Mutating a nanobody against an MmcQ/YjbR family protein

The surface this nanobody covers is a stretch of beta strands and adjoining loops, where leucines and aromatic rings lie among charged side chains. It belongs to the target, an MmcQ/YjbR family DNA-binding protein from Weiservirinae, of which the sequence shown may be one domain.

Target: MSSFTANDRVAQTILDQIGVPTLMRLGAHKVTRYLDAVTFNVKLAMPGQSRGRIMLAKVTLTPADTYNVSIGYLQRKTLDWVSLTDAEGVYVDSMVEIFRRHAKLA

Starting nanobody: QVQLVESGGGLAQAGGSLRLSCAASGRTFSIISMAWFRQPPGKEREFVAAGHWAFGSTYYADSVKGRFTISRDNAKNTVYLQMNSLKPEDTAVYYCAATEELSGLKEENFKYWGQGTQVTVSS

The predicted pose of the binder on its target:
Amino acid sequence: MSSFTANDRVAQTILDQIGVPTLMRLGAHKVTRYLDAVTFNVKLAMPGQSRGRIMLAKVTLTPADTYNVSIGYLQRKTLDWVSLTDAEGVYVDSMVEIFRRHAKLA
Amino acid sequence: QVQLVESGGGLAQAGGSLRLSCAASGRTFSIISMAWFRQPPGKEREFVAAGHWAFGSTYYADSVKGRFTISRDNAKNTVYLQMNSLKPEDTAVYYCAATEELSGLKEENFKYWGQGTQVTVSS
């Protein structure tokens, strides 16, 4: 087992909570670990669009032991963030369900 | 709280170069983007360049493409702006900005700001 730093513990816990089957359905890749968060790419479509695109997901564990979940992408021409999901202060069951619902549609 | 400190500004001749640095300190562990903005004399502050660390991509205003390069030192939470082929219209106060949010790269999207460093390009 590879060693984990303090930065890896929260990130790995979040990934384990979401679960490998869900992450695989989302096409999760390019995982980056932060002290209180994890980011990774997913392939998802916006509502009403059939063509998927690479988006960035960020899941943050807050000091209140809740999660913030942001999923979306950056429009390169306008530099605007286009949000698919923006949930703040949710508990683990809701955080995981966000990803499971997206994975069912993928 | 994150603190940003710019350095490297000063006087340059047209056609010359300067390298700006922006060091982030404090609670920097979740910063996801850093950017440079500038305010020319008597004008509104405008976007110059940004790095998005989660996407691993860089973005430039059309007016500086090919002349300016943004880069970072991951170990030090420091971003640089290499400014080549300077023109008098590059004269401005240059500000470093940062955010931990997944957001756009517009001025209103950045939470933390440095106090600015003056760049003056003479003809």

All structures and binding changes here are computed from modelled interfaces, and none is measured. Numbering is sequential along each chain, with no antibody scheme. Mutations are always in the binder, and each design is built on and compared with the running best, initially the starting nanobody.

Design 1. Q: What does I31V+F55P+S103N+G104L do? F55 in CDR2 rests against target L56, Y73 and W81. I31 in CDR1 grazes target Y34, while S103 and G104 in CDR3 skim the area around target L74 and W81. A: Predicted affinity decreases sharply. No reliable bound arrangement emerges. Proline may distort CDR2 and leucine may crowd CDR3, but the effects cannot be separated.

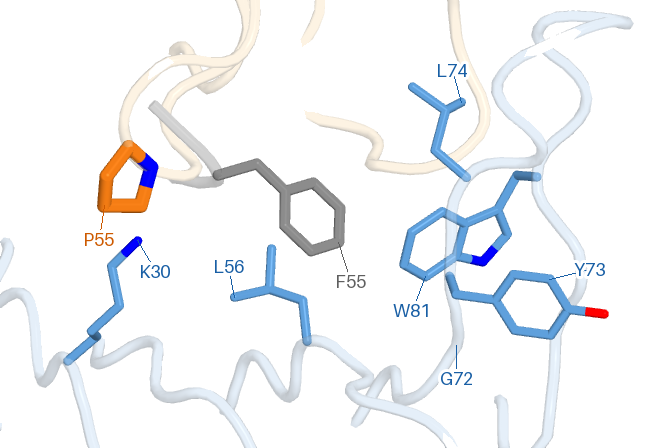
F55P overlaid on the earlier pose near target L56, Y73 and W81, with the old side chain gray, the new one orange and target residues blue. Here and below, any dashes link polar atoms that lie close in one sampled model; the discussion ignores those that don't recur across predictions.

Design 2. Q: How does S30N+L102S fare? S30 in CDR1 brushes target Y34, and L102 in CDR3 lies against target L56, K58, S70 and W81. A: It is predicted to bind more tightly and becomes the running best. N30 hydrogen-bonds to the target L35 backbone, S102 keeps only W81, and binder F55 gains a backbone hydrogen bond to target K30. The new polar bonds may outweigh the lost packing.

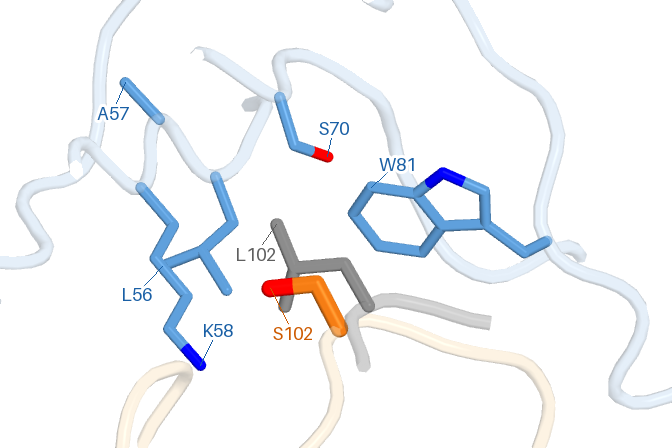
L102S beside target L56, K58, S70 and W81.

Design 3. Q: What follows from F55A+K106L? Besides its backbone bond, F55 now contacts target M55, L56, L74 and W81. K106 in CDR3 forms a salt bridge with target D80. A: This design is expected to be a much weaker binder. Its placement is uncertain, plausibly because hydrophobic cover and a charge pair disappear together.

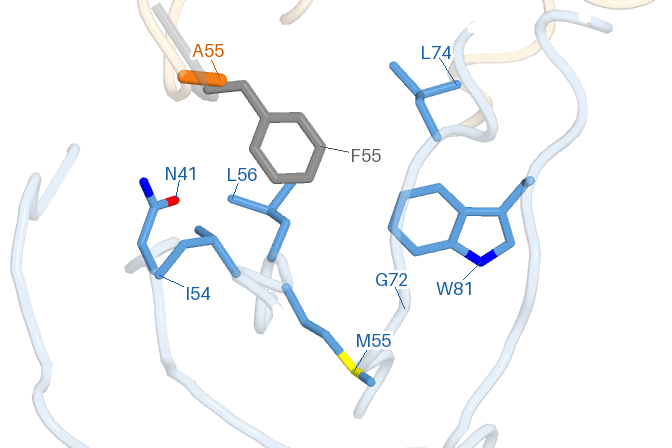
F55A overlaid on the earlier pose, with target M55, L56, L74 and W81.

Design 4. Q: What about S103R+K106E? S103 lightly touches target L74 and W81, and K106 pairs with target D80. A: Predicted affinity falls steeply. The nanobody docks differently, with R103 bonding backbone to backbone with target M24 and E106 pairing with target R25. Repulsion between glutamate and D80 may disfavor the original pose, as may arginine's bulk.

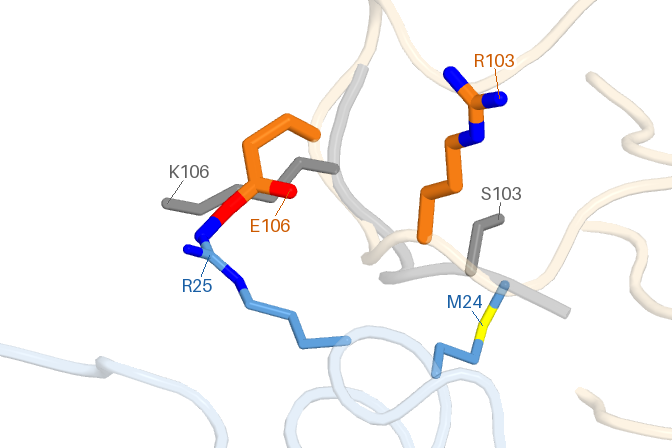
K106E and S103R near target M24 and R25, with the old binder laid onto the new pose.

Design 5. Q: What is the effect of F55Y+Y59M+S102T+S103R? F55 covers the patch around target L56, and Y59 in CDR2 lies along target L74, R76 and L79. S102 meets target W81, which S103 grazes. A: The set is predicted to be deleterious. Y55 hydrogen-bonds to the target I54 backbone, T102 adds contact with target K58 and a hydrogen bond to S70, and R103 stays peripheral. M59 retains only target R76, so lost leucine contacts may cancel those gains.

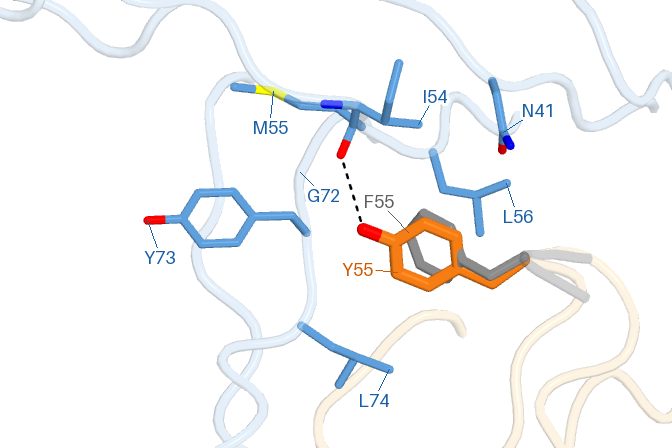
F55Y among target I54, L56, Y73 and L74.

Design 6. Q: How does F55Y+K106D compare? F55 sits against target M55, L56, L74 and W81, and K106 pairs with target D80. A: It is predicted to bind far more weakly. The model finds no convincing complex. Since design 5 still docks with Y55, suspicion falls on placing an aspartate opposite D80.

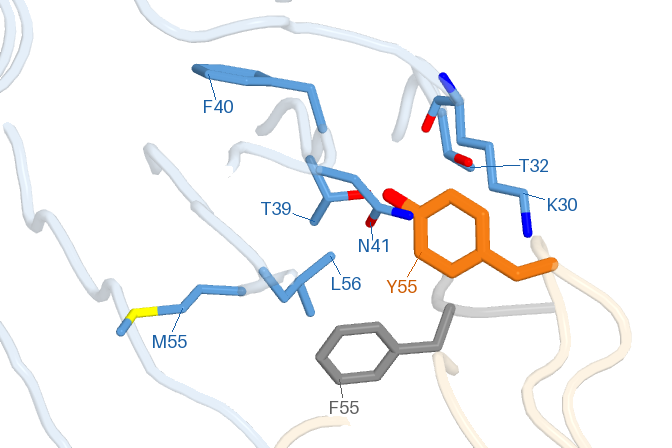
F55Y overlaid on the earlier pose, with target K30, N41, M55 and L56.

Design 7. Q: What comes of A54M+E107R? A54 in CDR2 touches target L56, while E107 in CDR3 has no lasting partner on the target. A: The pair is expected to hurt. M54 reaches target T32 as well as L56, binder F55 picks up target I54, and R107 remains unengaged. These added contacts do not explain the decline.

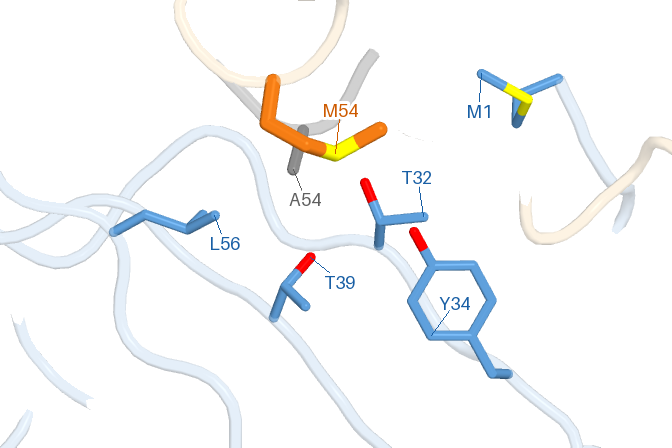
A54M near target T32, Y34, T39 and L56.

Design 8. Q: What happens with F29S+I32S+A54I+K106I? In CDR1, F29 now contacts target F4, and I32 skims target Y34, T39 and L56. A54 meets target L56, and K106 pairs with target D80. A: Predicted affinity drops greatly. No dependable pose is found. Losing the salt bridge is a possible cause, as is crowding by the branched I54.

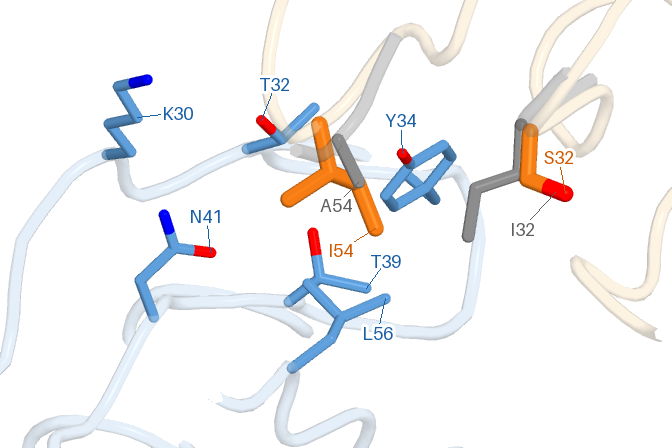
A54I and I32S overlaid on the earlier pose, with target T32, Y34, T39 and L56.

Design 9. Q: Where does Y59L+G104D lead? Y59 spans target L74, R76 and L79, and G104 lies just beside target L74, L79, D80 and W81. A: The result is expected to be a far weaker binder. Its docking is unresolved. Leucine lacks tyrosine's broad ring, and aspartate may add unwelcome bulk and negative charge near D80.

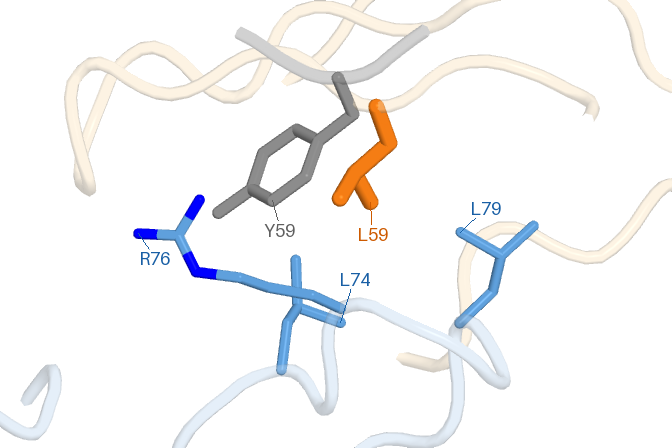
Y59L beside target L74, R76 and L79.

Design 10. Q: What does M34T+F55L do? M34 in CDR1 makes no consistent target contact. F55 contacts target M55, L56, L74 and W81, and its backbone bonds to K30. A: Predicted affinity increases, making this the running best. T34 also stays off the target, while L55 rests on target L56 and L74. A compact hydrophobic side chain may fit these leucines better, although T34 could act indirectly through the loop's shape.

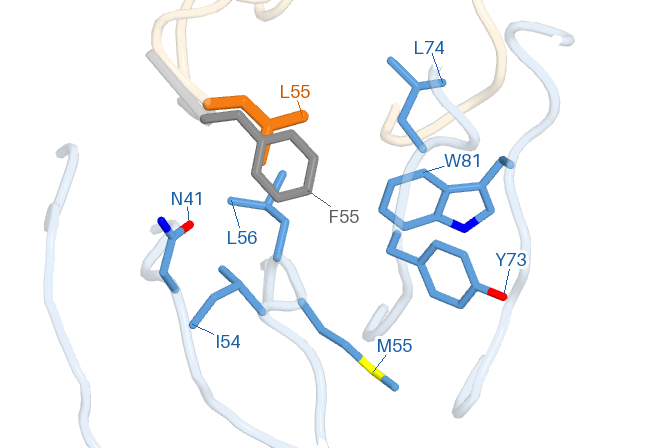
F55L among target M55, L56, L74 and W81.

Design 11. Q: How does N30F+E101R fare? N30 hydrogen-bonds to target D36 and the L35 backbone, while E101 in CDR3 brushes target K58. A: It is predicted to bind more weakly. F30 leans on target L35 and D36, and R101 has no stable partner. A ring cannot replace asparagine's hydrogen bonds, and arginine may be repelled by K58.

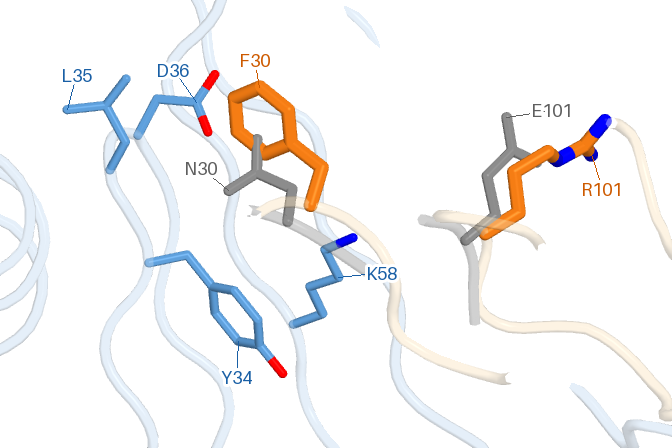
N30F and E101R with target L35, D36 and K58.

Design 12. Q: What follows from H52V+Y59T+S103I+L105M? H52 in CDR2 grazes target L56, Y59 spans target L74, R76 and L79, and S103 skims target W81. L105 in CDR3 contacts target L74 and L79, also bonding backbone to backbone with L79. A: The combination is predicted to be strongly deleterious. The binder has no trustworthy placement, perhaps because both Y59 and L105, which share the same target leucines, change at once.

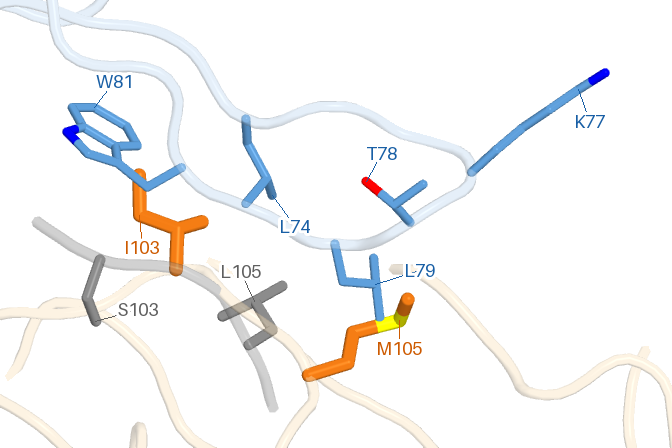
S103I and L105M overlaid on the earlier pose, with target L74, L79 and W81.

Design 13. Q: What about F29V+I32V+L55K+K106A? F29 now rests on target L35, and I32 lightly touches the strands around target L56. L55 covers target L56 and L74, and K106 pairs with target D80. A: Predicted affinity decreases greatly. The pose shifts, V29, V32 and K55 make no sustained contact, and A106 meets target L84 through packing and a backbone bond. Binder A54 loses target L56, and E100 loses its backbone bond to target K58. A charge on the leucine patch and the missing salt bridge probably both contribute.

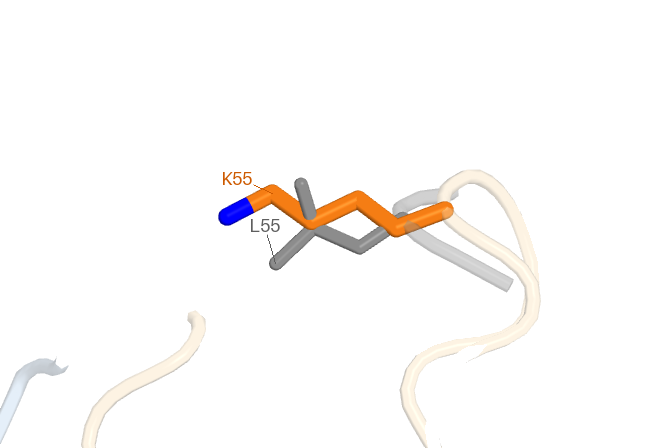
L55K with the old binder laid onto the new pose and no target residue near enough to draw.

Design 14. Q: What is the effect of T58D+Y59W+S103F+G104Y? T58 in CDR2 brushes target R76, Y59 lies along target L74, R76 and L79, and S103 and G104 skim target L74 and W81. A: It is expected to hurt badly. The model cannot settle on a complex, possibly because the larger rings overfill the space around L74.

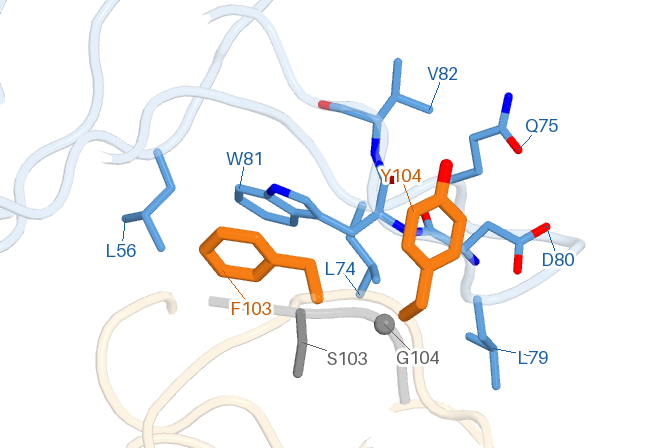
S103F and G104Y overlaid on the earlier pose, with target L74, L79, D80 and W81.

Design 15. Q: How does F29S+S33A+E101D+S102I compare? F29 rests on target L35, S33 in CDR1 has no regular target contact, E101 grazes target K58, and S102 meets target W81. A: It is expected to be a stronger binder and becomes the running best. I102 contacts target L56, K58, S70 and W81, as the original leucine does. S29 only brushes target N7, Y34 and L35, A33 stays uninvolved, and D101 still grazes K58. Refilling the hydrophobic site is the likeliest reason, though I102 is not tested alone.

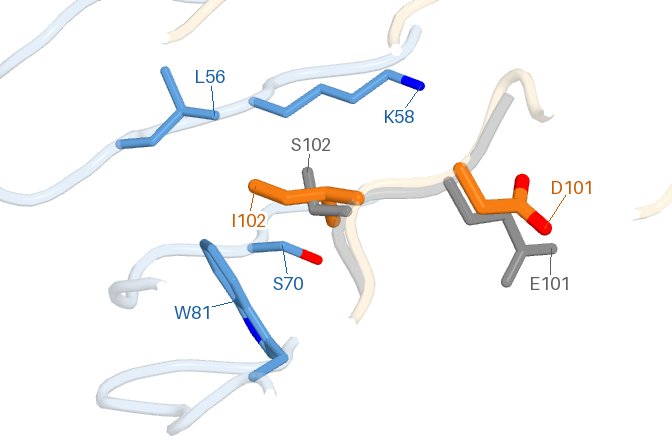
S102I and E101D with target L56, K58, S70 and W81.

Design 16. Q: What comes of R27F+K106H? R27 in CDR1 skims target L35, and K106 forms its salt bridge with target D80. A: The pair is predicted to be roughly neutral, so the running best stands. F27 settles against target L35. H106 touches target L79 and hydrogen-bonds to D80 and the backbones of T78 and L79. These contacts may compensate for the lost charge pair.

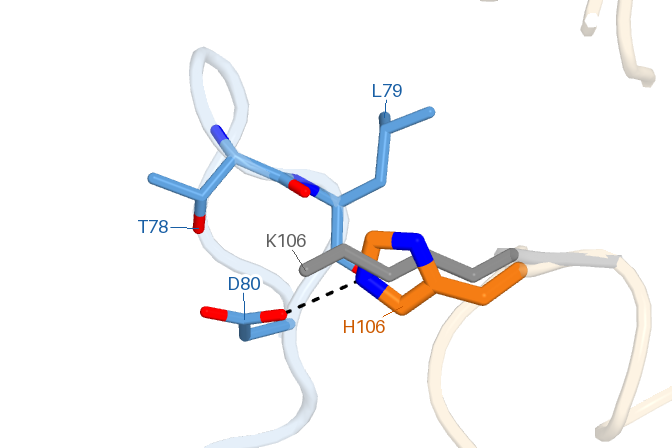
K106H beside target T78, L79 and D80.

Design 17. Q: What does R27L+I32M+A54E+I102T do? R27 brushes target L35, I32 skims the strands around target L56, and A54 contacts target T39 and L56. I102 lies against target L56, K58, S70 and W81. A: Predicted affinity decreases. L27 is disengaged, M32 reaches target L56, and E54 hydrogen-bonds to target T32 and Y34. T102 bonds to target S70 but gives up L56. Binder N30 loses its hydrogen bonds and L55 loses target L74, suggesting that the new contacts displace more useful ones.

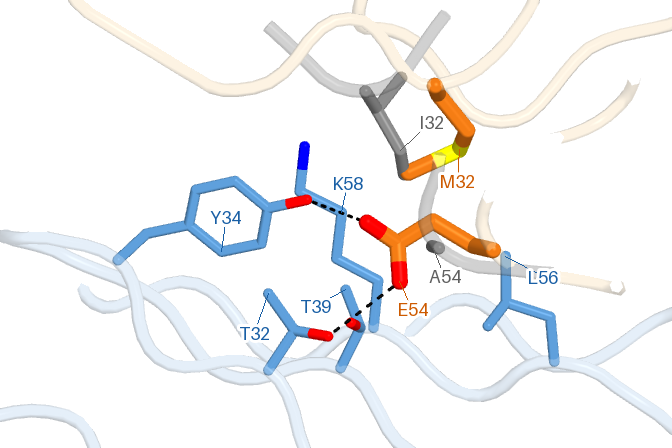
A54E and I32M with target T32, Y34, T39, L56 and K58.

The overall best is design 15, which carries forward designs 2 and 10 and differs from the start by F29S+S30N+S33A+M34T+F55L+E101D+L102I. It is predicted to bind far more tightly than the starting nanobody, with a confidently modelled interface.

Final nanobody: QVQLVESGGGLAQAGGSLRLSCAASGRTSNIIATAWFRQPPGKEREFVAAGHWALGSTYYADSVKGRFTISRDNAKNTVYLQMNSLKPEDTAVYYCAATEDISGLKEENFKYWGQGTQVTVSS

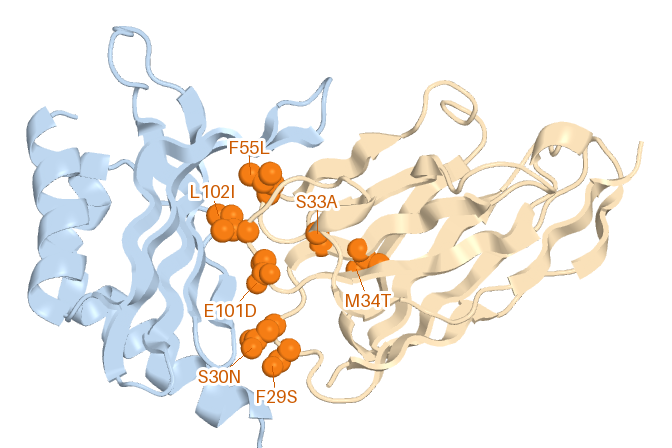
The whole final complex, with the target pale blue, the binder pale orange and side chains that differ from the start as orange spheres.

What does this target want? The predictions favor hydrophobic cover over target L56, L74, L79 and W81. In the binder, that means leucine at 55, isoleucine at 102, and the original F47, Y59 and L105. Around this core, they favor asparagine at 30 to bond with target L35 and D36, and a partner for target D80 at 106, either lysine or, apparently, histidine. Backbone hydrogen bonds from binder L55, T58, E100 and L105 to target K30, R76, K58 and L79, respectively, complete the modelled interface.

The predictions also favor keeping binder positions 54, 103 and 104 small. They weigh against acidic or nonpolar residues at 106, replacing Y59, and proline, alanine or lysine at 55. Every design combines mutations, so these preferences are inferences, and added contacts alone do not ensure higher predicted affinity.